# A minibinder against a type-4 uracil-DNA glycosylase

Our target is a type-4 uracil-DNA glycosylase from Gammaproteobacteria, a member of an enzyme family that removes uracil from DNA.

Here is the target sequence: MDNTTRLQYLSAMGIDVWVPRIIAENTEIEAMASDAAKDSWSSLHTEMRACQQCDLCQTRQQVVIGAGNQHADYMWITEAPGLEEEQQGLPFADDSAELLTEMLRAMQLSREQVYITHIVKCRPPEDRDPKAQELVACDAFLQRQIALIQPKVLIAVGRIAAHKLLQSKAPLADLRGIEHQFSGVPLITMYHPAYLLRSLTEKSKAWQDMQMALTLLNKYKK

We start from this 88-residue minibinder: MEESEEDSEESREELEEILEEISEDPDFQDIYKKMKELIKNGVSTKKLLEQLLRYFYFMRKLNKENPELVRRIRRFERRLRRVLRRMR

Structure prediction before any mutation:
């Protein structure tokens, strides 16, 4: 009796079995998925640049895909590109970008060691907040980025990103300091750097949230 | 050579004097509490100094529109850097 016939019999009985040769054949399937993942970055970028899934495609000058390490442990996610981000095609290109860089430096990281992106990849006209339908339409790209990067920790930057990723309407003050989850990945929230620059009362909390991010990564490194 | 001087008693005493002054500043109570926790956990003097310097640098950048706070931060930074320099 060969192994294929025996496995078919056991599978027909609803019995889960462990066999090395079935794993070897599943390894070929996993290898094909790995090759598709390499092509998935290229096709993802092509799809994003050509996307017409919401009305933002009618007003954008270019799509802002994201930037940084495609194998990063930390993925930083904010709501939408602004004017400077759209003009440069890069996340965090405005006056708040200097503070983001200093936050990363305080964590002993550079922008090249993390991945930074937006929930919506296109600038809303006049820098308005993204609409709910725009957040929904663009979500699949974010899910694809998370799957390709496989980050250990997500950082939701600002209220709109936190609300979208956590499906919550709670104030950011109530969401910070808590370990959350999105798509099977640990997530914490932080105030947006632009908000921190204007806030008298929340500046000290930025340090605490960065320390929590460091602790969380150490917890989930093998 | 530099690694062998991470934790001299003189450097620890200077750090603790600076921490006492930090404890008296209402704006820095959170970092003081964090430093006490790290000391209790046996963290080296060098790592404590580096942590404080990263904190103060970040807080100075975050609070650049508050010159009185920035001046207090810069005074602490200078003293901490002096201690760290002696350990190298």
């Amino acid at each position: 009796m060969d192994n294929t016939t025996r496995l078919q019999y056991l599978s027909a009985m609803g019995i889960d079995v462990w066999v090395p040769r079935i794993i070897a054949e599943n390894t070929e399937i996993e290898a094909m998925a790995s090759d598709a993942a390499k092509d998935s970055w290229s096709s993802l970028h092509t799809e994003m640049r050509a996307c017409q899934q919401c009305d933002l495609c009618q007003t954008r000058q270019q799509v802002v895909i994201g930037a940084g390490n495609q194998h990063a442990d930390y993925m930083w996610i904010t709501e939408a590109p602004g004017l400077e981000e759209e003009q440069q095609g890069l996340p965090f290109a405005d006056d708040s970008a200097e503070l983001l860089t200093e936050m990363l430096r305080a964590m002993q990281l550079s922008r090249e060691q993390v991945y930074i992106t937006h929930i919506v990849k296109c600038r809303p006209p006049e820098d308005r907040d993204p609409k709910a339908q725009e957040l929904v339409a663009c979500d699949a790209f974010l899910q694809r980025q998370i799957a390709l990067i496989q980050p250990k920790v997500l950082i939701a930057v600002g209220r709109i990103a936190a609300h979208k990723l956590l499906q919550s309407k709670a104030p950011l003050a109530d969401l910070r300091g808590i370990e959350h989850q999105f798509s099977g990945v640990p997530l914490i929230t932080m105030y947006h750097p632009a908000y921190l620059l204007r806030s008298l009362t929340e500046k000290s909390k930025a340090w605490q949230d960065m320390q929590m991010a460091l602790t969380l990564l150490n917890k989930y490194k093998k | 050579m530099e690694e062998s001087e991470e934790d001299s008693e003189e450097s620890r005493e200077e750090l603790e004097e600076i921490l006492e002054e930090i404890s008296e500043d209402p704006d820095f109570q959170d970092i003081y509490k964090k430093m006490k926790e790290l000391i209790k956990n046996g963290v080296s003097t060098k790592k404590l100094l580096e942590q404080l310097l990263r904190y103060f640098y970040f807080m100075r950048k975050l609070n650049k529109e508050n010159p009185e706070l920035v001046r207090r931060i810069r005074r602490f930074e200078r003293r901490l850097r002096r201690v760290l320099r002696r350990m190298r």

The site is mostly helical. One stretch of the target runs from E98 to A106, with Q108 in the loop beyond, and another runs from L196 to Q211. Together they offer nonpolar side chains, including L99, M103, W207 and M210, bordered by charged and polar ones. The binder's third helix supplies most of the contacts, with F58 and L62 against the nonpolar surface.

Every structure here is a model, and every verdict on binding is a prediction drawn from it, with nothing measured. Each trial alters the best design so far, which I call the baseline. In a substitution, the residue changed is always the binder's.

## The third helix and the loop after it

We begin with N63D, which I predict weakens binding. N63, in the loop after the third helix, only grazes the target's K203. An aspartate might seem a natural partner for that lysine, but the variant has no reliable modelled pose, so we cannot say why it fares badly.

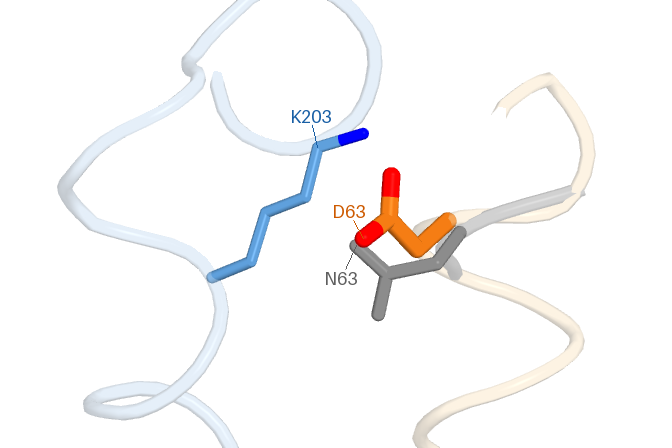
N63D laid onto the earlier pose beside the target's K203, with the old side chain gray, the new one orange and target residues blue. Only one of the repeated predictions is pictured each time, with dashes for its possible hydrogen bonds; the text follows the consensus of the predictions, so the two can differ.

With N63S, predicted binding is on par with the baseline. Serine brushes K203 much as asparagine does. Elsewhere, the binder's D27 and M59 settle against the target's L200, while F58 gains K203 and loses L99 and A206. These shifts may cancel, and we keep the starting design.

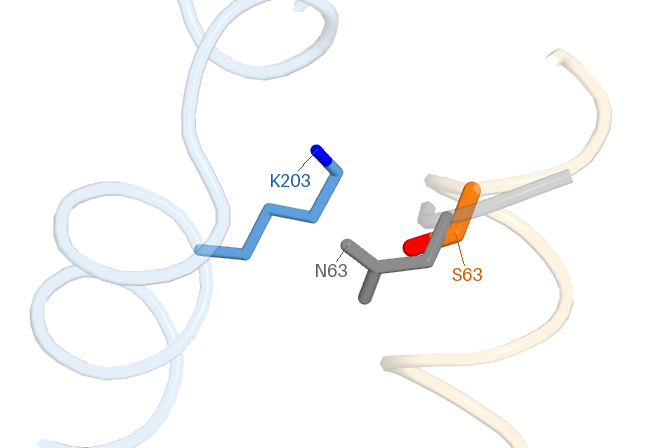
N63S beside the target's K203.

Should Y55M be made, recognition of the target is expected to deteriorate sharply. Y55, on the third helix, rests against the target's W207, and with methionine no dependable pose emerges. Plausibly a flexible chain cannot replace a broad, rigid ring against tryptophan.

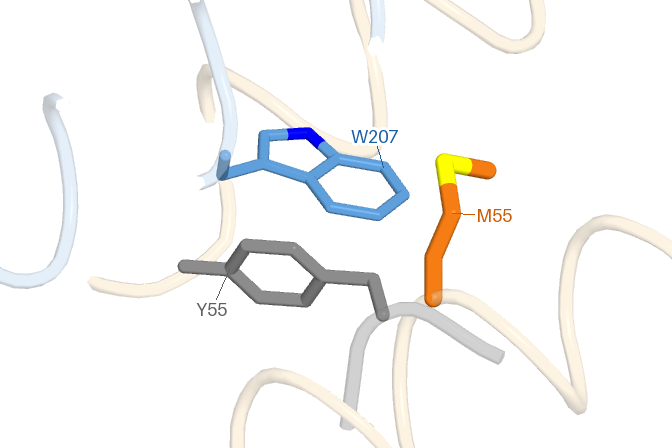
Y55M with the target's W207.

My prediction for Y57K is that it weakens binding. The tyrosine, also on the third helix, lies against the target's E102 and R105 and hydrogen-bonds to R105. Lysine gives up those contacts and sits near R105's like charge. The binder's I31 and K34 pick up W207 and Q211, but F58 loses A106 and W207, and that disturbance next door may be part of the cost.

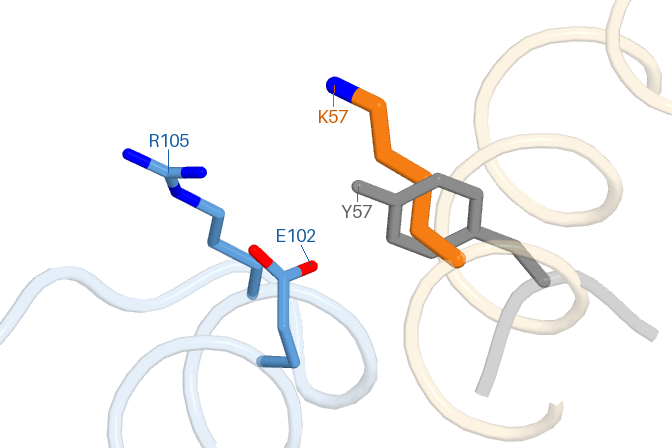
Y57K with the target's E102 and R105.

Modelled binding after R54K is worse than the baseline's. R54 reaches from the third helix to the target's Q108, packing against it and forming a hydrogen bond. Lysine keeps the charge, yet the pose becomes uncertain. I infer that arginine's reach and flat, hydrogen-bonding tip matter here.

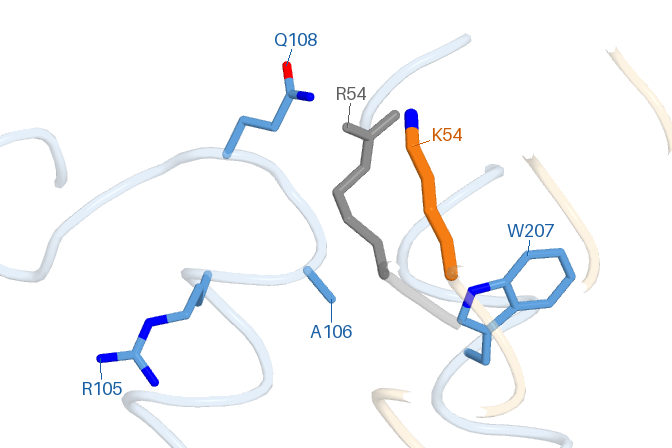
R54K with the target's R105, A106, Q108 and W207.

## Around the target's S204 and R105, and out to the first helix

Should we make D30L, predicted recognition falls steeply. D30, on the second helix, hydrogen-bonds to the target's Q208. Leucine is similar in size but cannot make that bond, and the model finds no convincing pose. This spot seems to need a polar group.

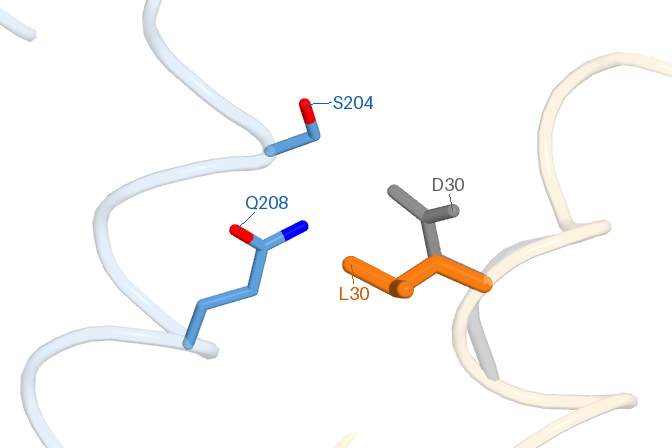
D30L laid onto the earlier pose, with the target's S204 and Q208.

I expect M59L to weaken binding greatly. M59, on the third helix, only skims the target's K203 and S204, yet leucine leaves us without a trustworthy pose. Such light contacts do not explain so large an effect, though a branched side chain may fit less easily.

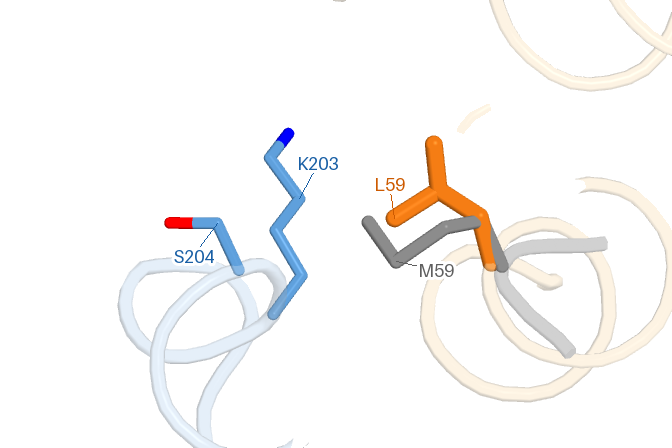
M59L with the target's K203 and S204.

Computed binding after Y57R is better than the baseline's. Like lysine, arginine gives up tyrosine's packing on E102 and R105 and its hydrogen bond, and brings a positive charge near R105. Charge alone therefore cannot explain either result. This time F58 keeps its contacts, and arginine's longer reach may suit the acidic E102, although that is an inference. Y57R joins the baseline.

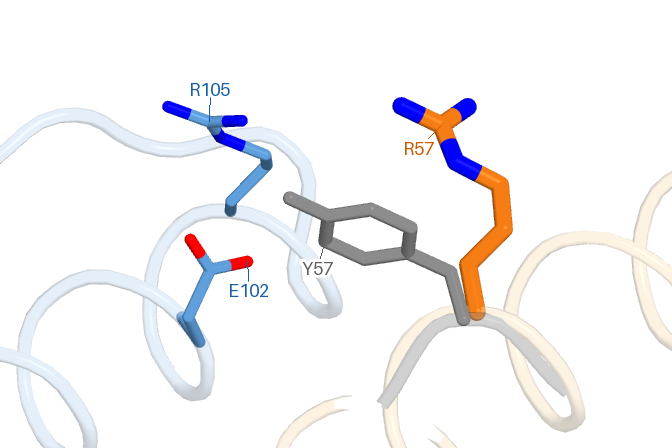
Y57R with the target's E102 and R105.

Should E13K be made, recognition is predicted to continue essentially unaltered. This first-helix position has no lasting contact with the target in either form, which probably explains why it tolerates a charge reversal. The binder's D30 stops packing on S204, and its K64 loses a salt bridge to E98, at no clear cost. We keep E13.

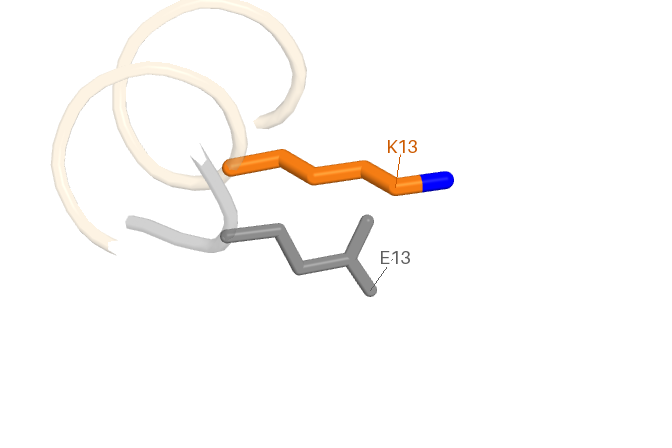
E13K, with no target residue close enough to be drawn.

My forecast is that D30F weakens binding severely. In this baseline, D30 sits against the target's S204 and hydrogen-bonds to it. Phenylalanine packs on S204 and Q208 but cannot supply the bond. The binder's Y55 gains a hydrogen bond to S204 and M59 meets K203, while Q51 leaves W207 and F58 leaves L99 and E102. As with leucine, nonpolar bulk appears a poor replacement for the carboxylate.

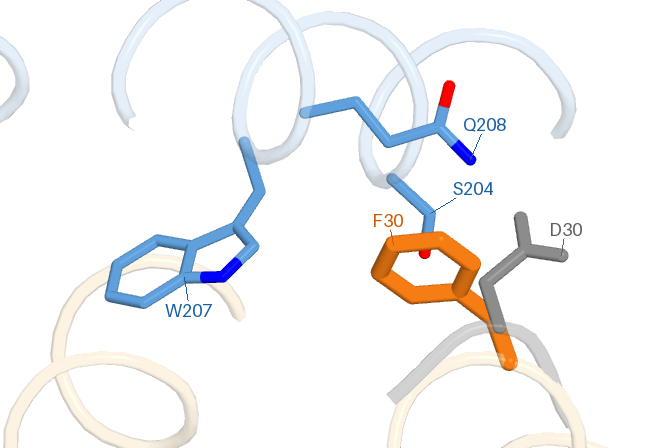
D30F with the target's S204, W207 and Q208.

## Near the target's L99 and K203

Predicted binding after L62F is worse than the baseline's. L62, late in the third helix, nestles against the target's L99, L196 and K203, with a backbone hydrogen bond to K203. Phenylalanine keeps all this and adds M103, and the binder also gains contact with L200. However, Q51 loses W207 and Q211, and F58 loses L99. The larger ring may be gaining local contact at the expense of the fit elsewhere.

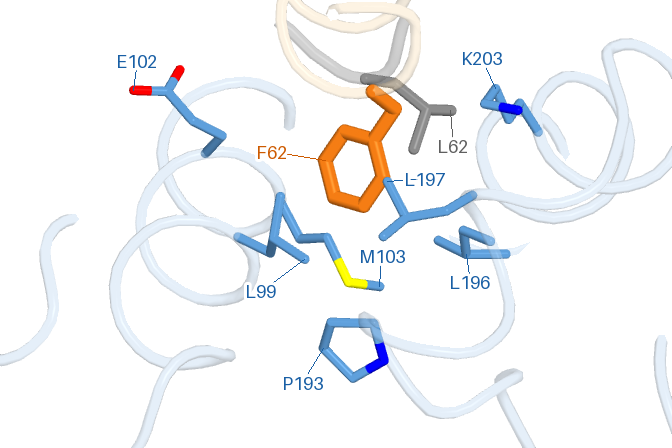
L62F with target residues including L99, M103, L196 and K203.

Should N63S be made now, with R57 present, recognition is expected to improve. N63 packs on the target's K203 in this baseline, whereas serine only brushes it. Again D27 and M59 gain L200 and F58 gains K203, this time giving up L99, E102 and A206. The smaller residue may let the binder settle toward L200, but a similar shift was neutral earlier, so the contacts do not fully explain the gain. We carry N63S forward.

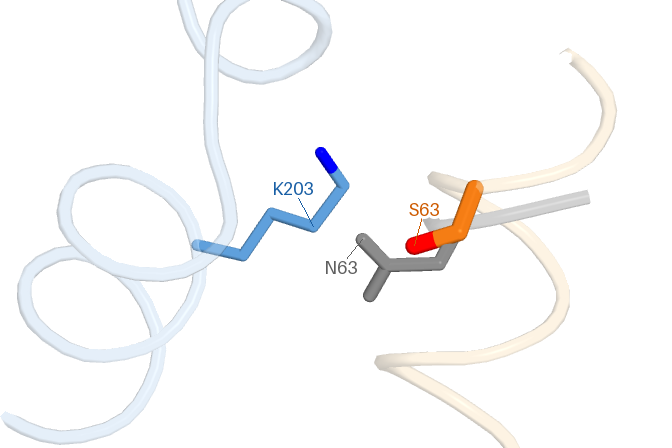
N63S on the Y57R design, beside the target's K203.

On this new baseline, I predict that L62F leaves binding about unchanged. Leucine here touches the target's L99, E102, L196 and K203. Phenylalanine adds M103, P193, L197 and a backbone hydrogen bond to K203, while neighboring F58 trades M103 for L196. The rings may be competing for the same surface. On neither background does the extra contact pay, so L62 stays.

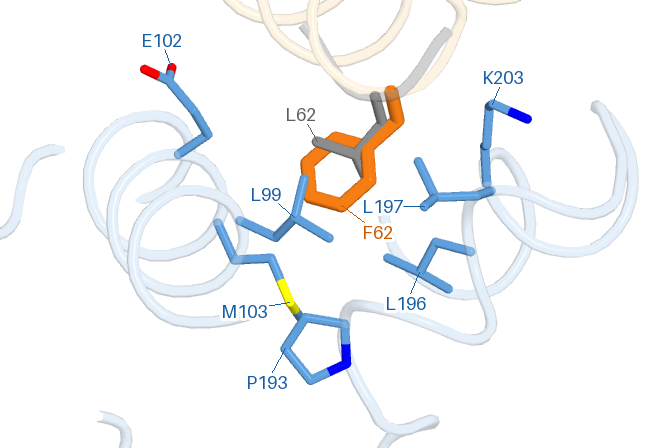
L62F on the Y57R/N63S design, with target residues including M103, P193, L197 and K203.

## Along the target's L200, W207 and E102

Modelled binding after Q51N matches the baseline's. Q51, on the third helix, packs on the target's W207, while the shorter asparagine only just reaches W207 and Q211. That packing seems dispensable here, but shortening brings no benefit, and we keep glutamine.

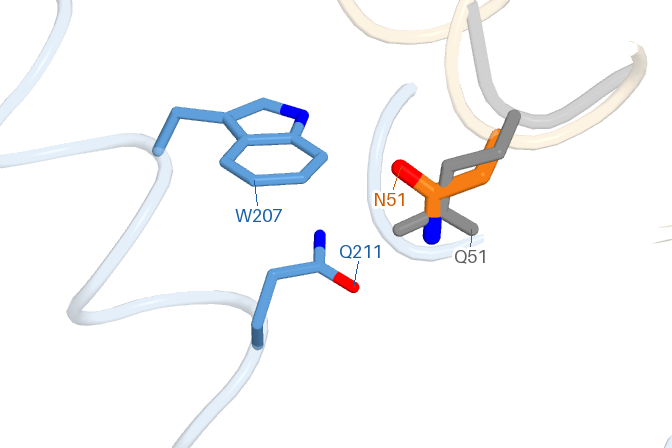
Q51N with the target's W207 and Q211.

Should D27E be made, recognition is predicted to deteriorate badly. D27, in a binder loop, lies against the target's L200, and glutamate makes no stable contact. M59 also loses L200, and F58 lets go of K203 and swaps A106 for A206, while R54 picks up A106. Since the charge is the same, the added length probably spoils a close fit.

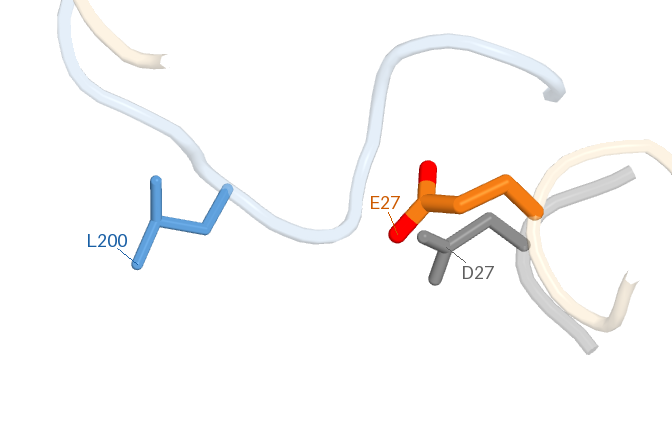
D27E with the target's L200.

My expectation is that K34Q strengthens binding greatly. K34, on the second helix, has no persistent target contact in the baseline. Glutamine forms a hydrogen bond to the target's W207, plausibly by offering its amide oxygen to the indole NH, which a lysine side chain cannot do. That bond is the likeliest source of the gain, and K34Q enters the baseline.

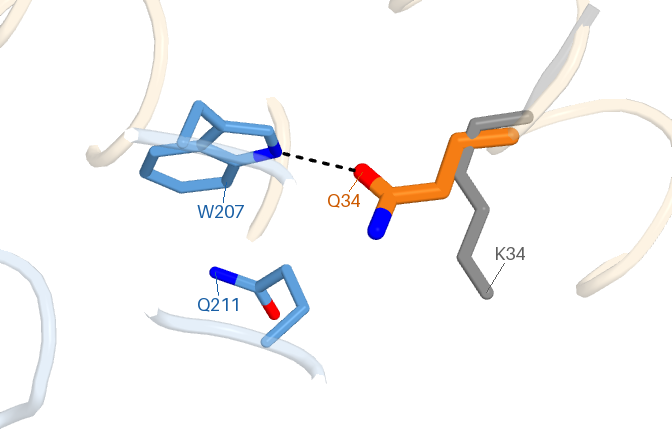
K34Q with the target's W207 and Q211.

Computed binding after K61M is worse than the baseline's. K61, on the third helix, lies against the target's E102. Methionine touches both E98 and E102, but removes a positive charge beside these acids. R54 and F58 gain contacts with A106 and A206, respectively, while D27 and M59 lose L200 and F58 loses K203. The lost charge or the shifted fit could be responsible, and we retain lysine.

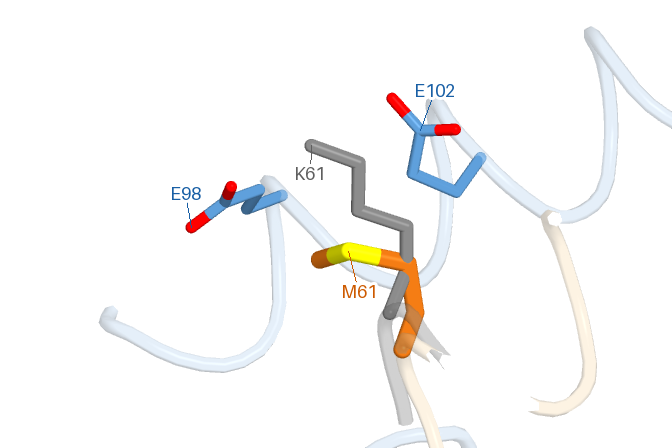
K61M with the target's E98 and E102.

## What this target wants

The best design carries K34Q/Y57R/N63S. It is predicted to bind far better than the start, and its interface is modelled with confidence.

Here is its sequence: MEESEEDSEESREELEEILEEISEDPDFQDIYKQMKELIKNGVSTKKLLEQLLRYFRFMRKLSKENPELVRRIRRFERRLRRVLRRMR

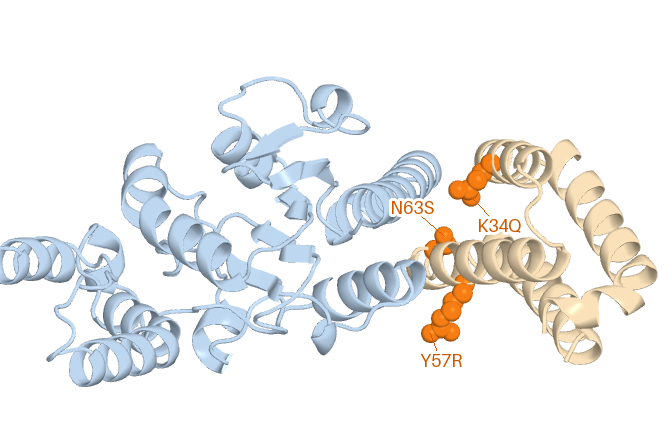
The final complex, with the target pale blue, the binder pale orange and the side chains that differ from the start as orange spheres.

The predictions favor a nonpolar core on the binder's third helix. F58, never itself varied, covers the target's M103, A106, K203, W207 and M210. Around it, they favor an aromatic Y55 against W207, an unbranched M59 against L200 and K203, and L62 against L99 and L196, where extra bulk brings no advantage.

Around that core, the models prefer precisely sized polar residues: D27 beside the target's L200, D30 bonding to S204 and Q208, and Q34 bonding to W207. Serine is preferred at binder position 63 once R57 is present. Toward the target's other helix, they favor positive side chains, with R54 against Q108, K61 against E102, and R57, which in the final model forms a salt bridge to E102 despite the nearby R105. The binder's K64 pairs with E98, while positions 13 and 51 tolerate the substitutions tried.

The predictions argue against nonpolar residues at binder positions 30 and 61, aspartate at 63, and methionine in place of the ring at 55. They also warn against swaps that look conservative: lysine for arginine, glutamate for aspartate and leucine for methionine can each be costly on this surface.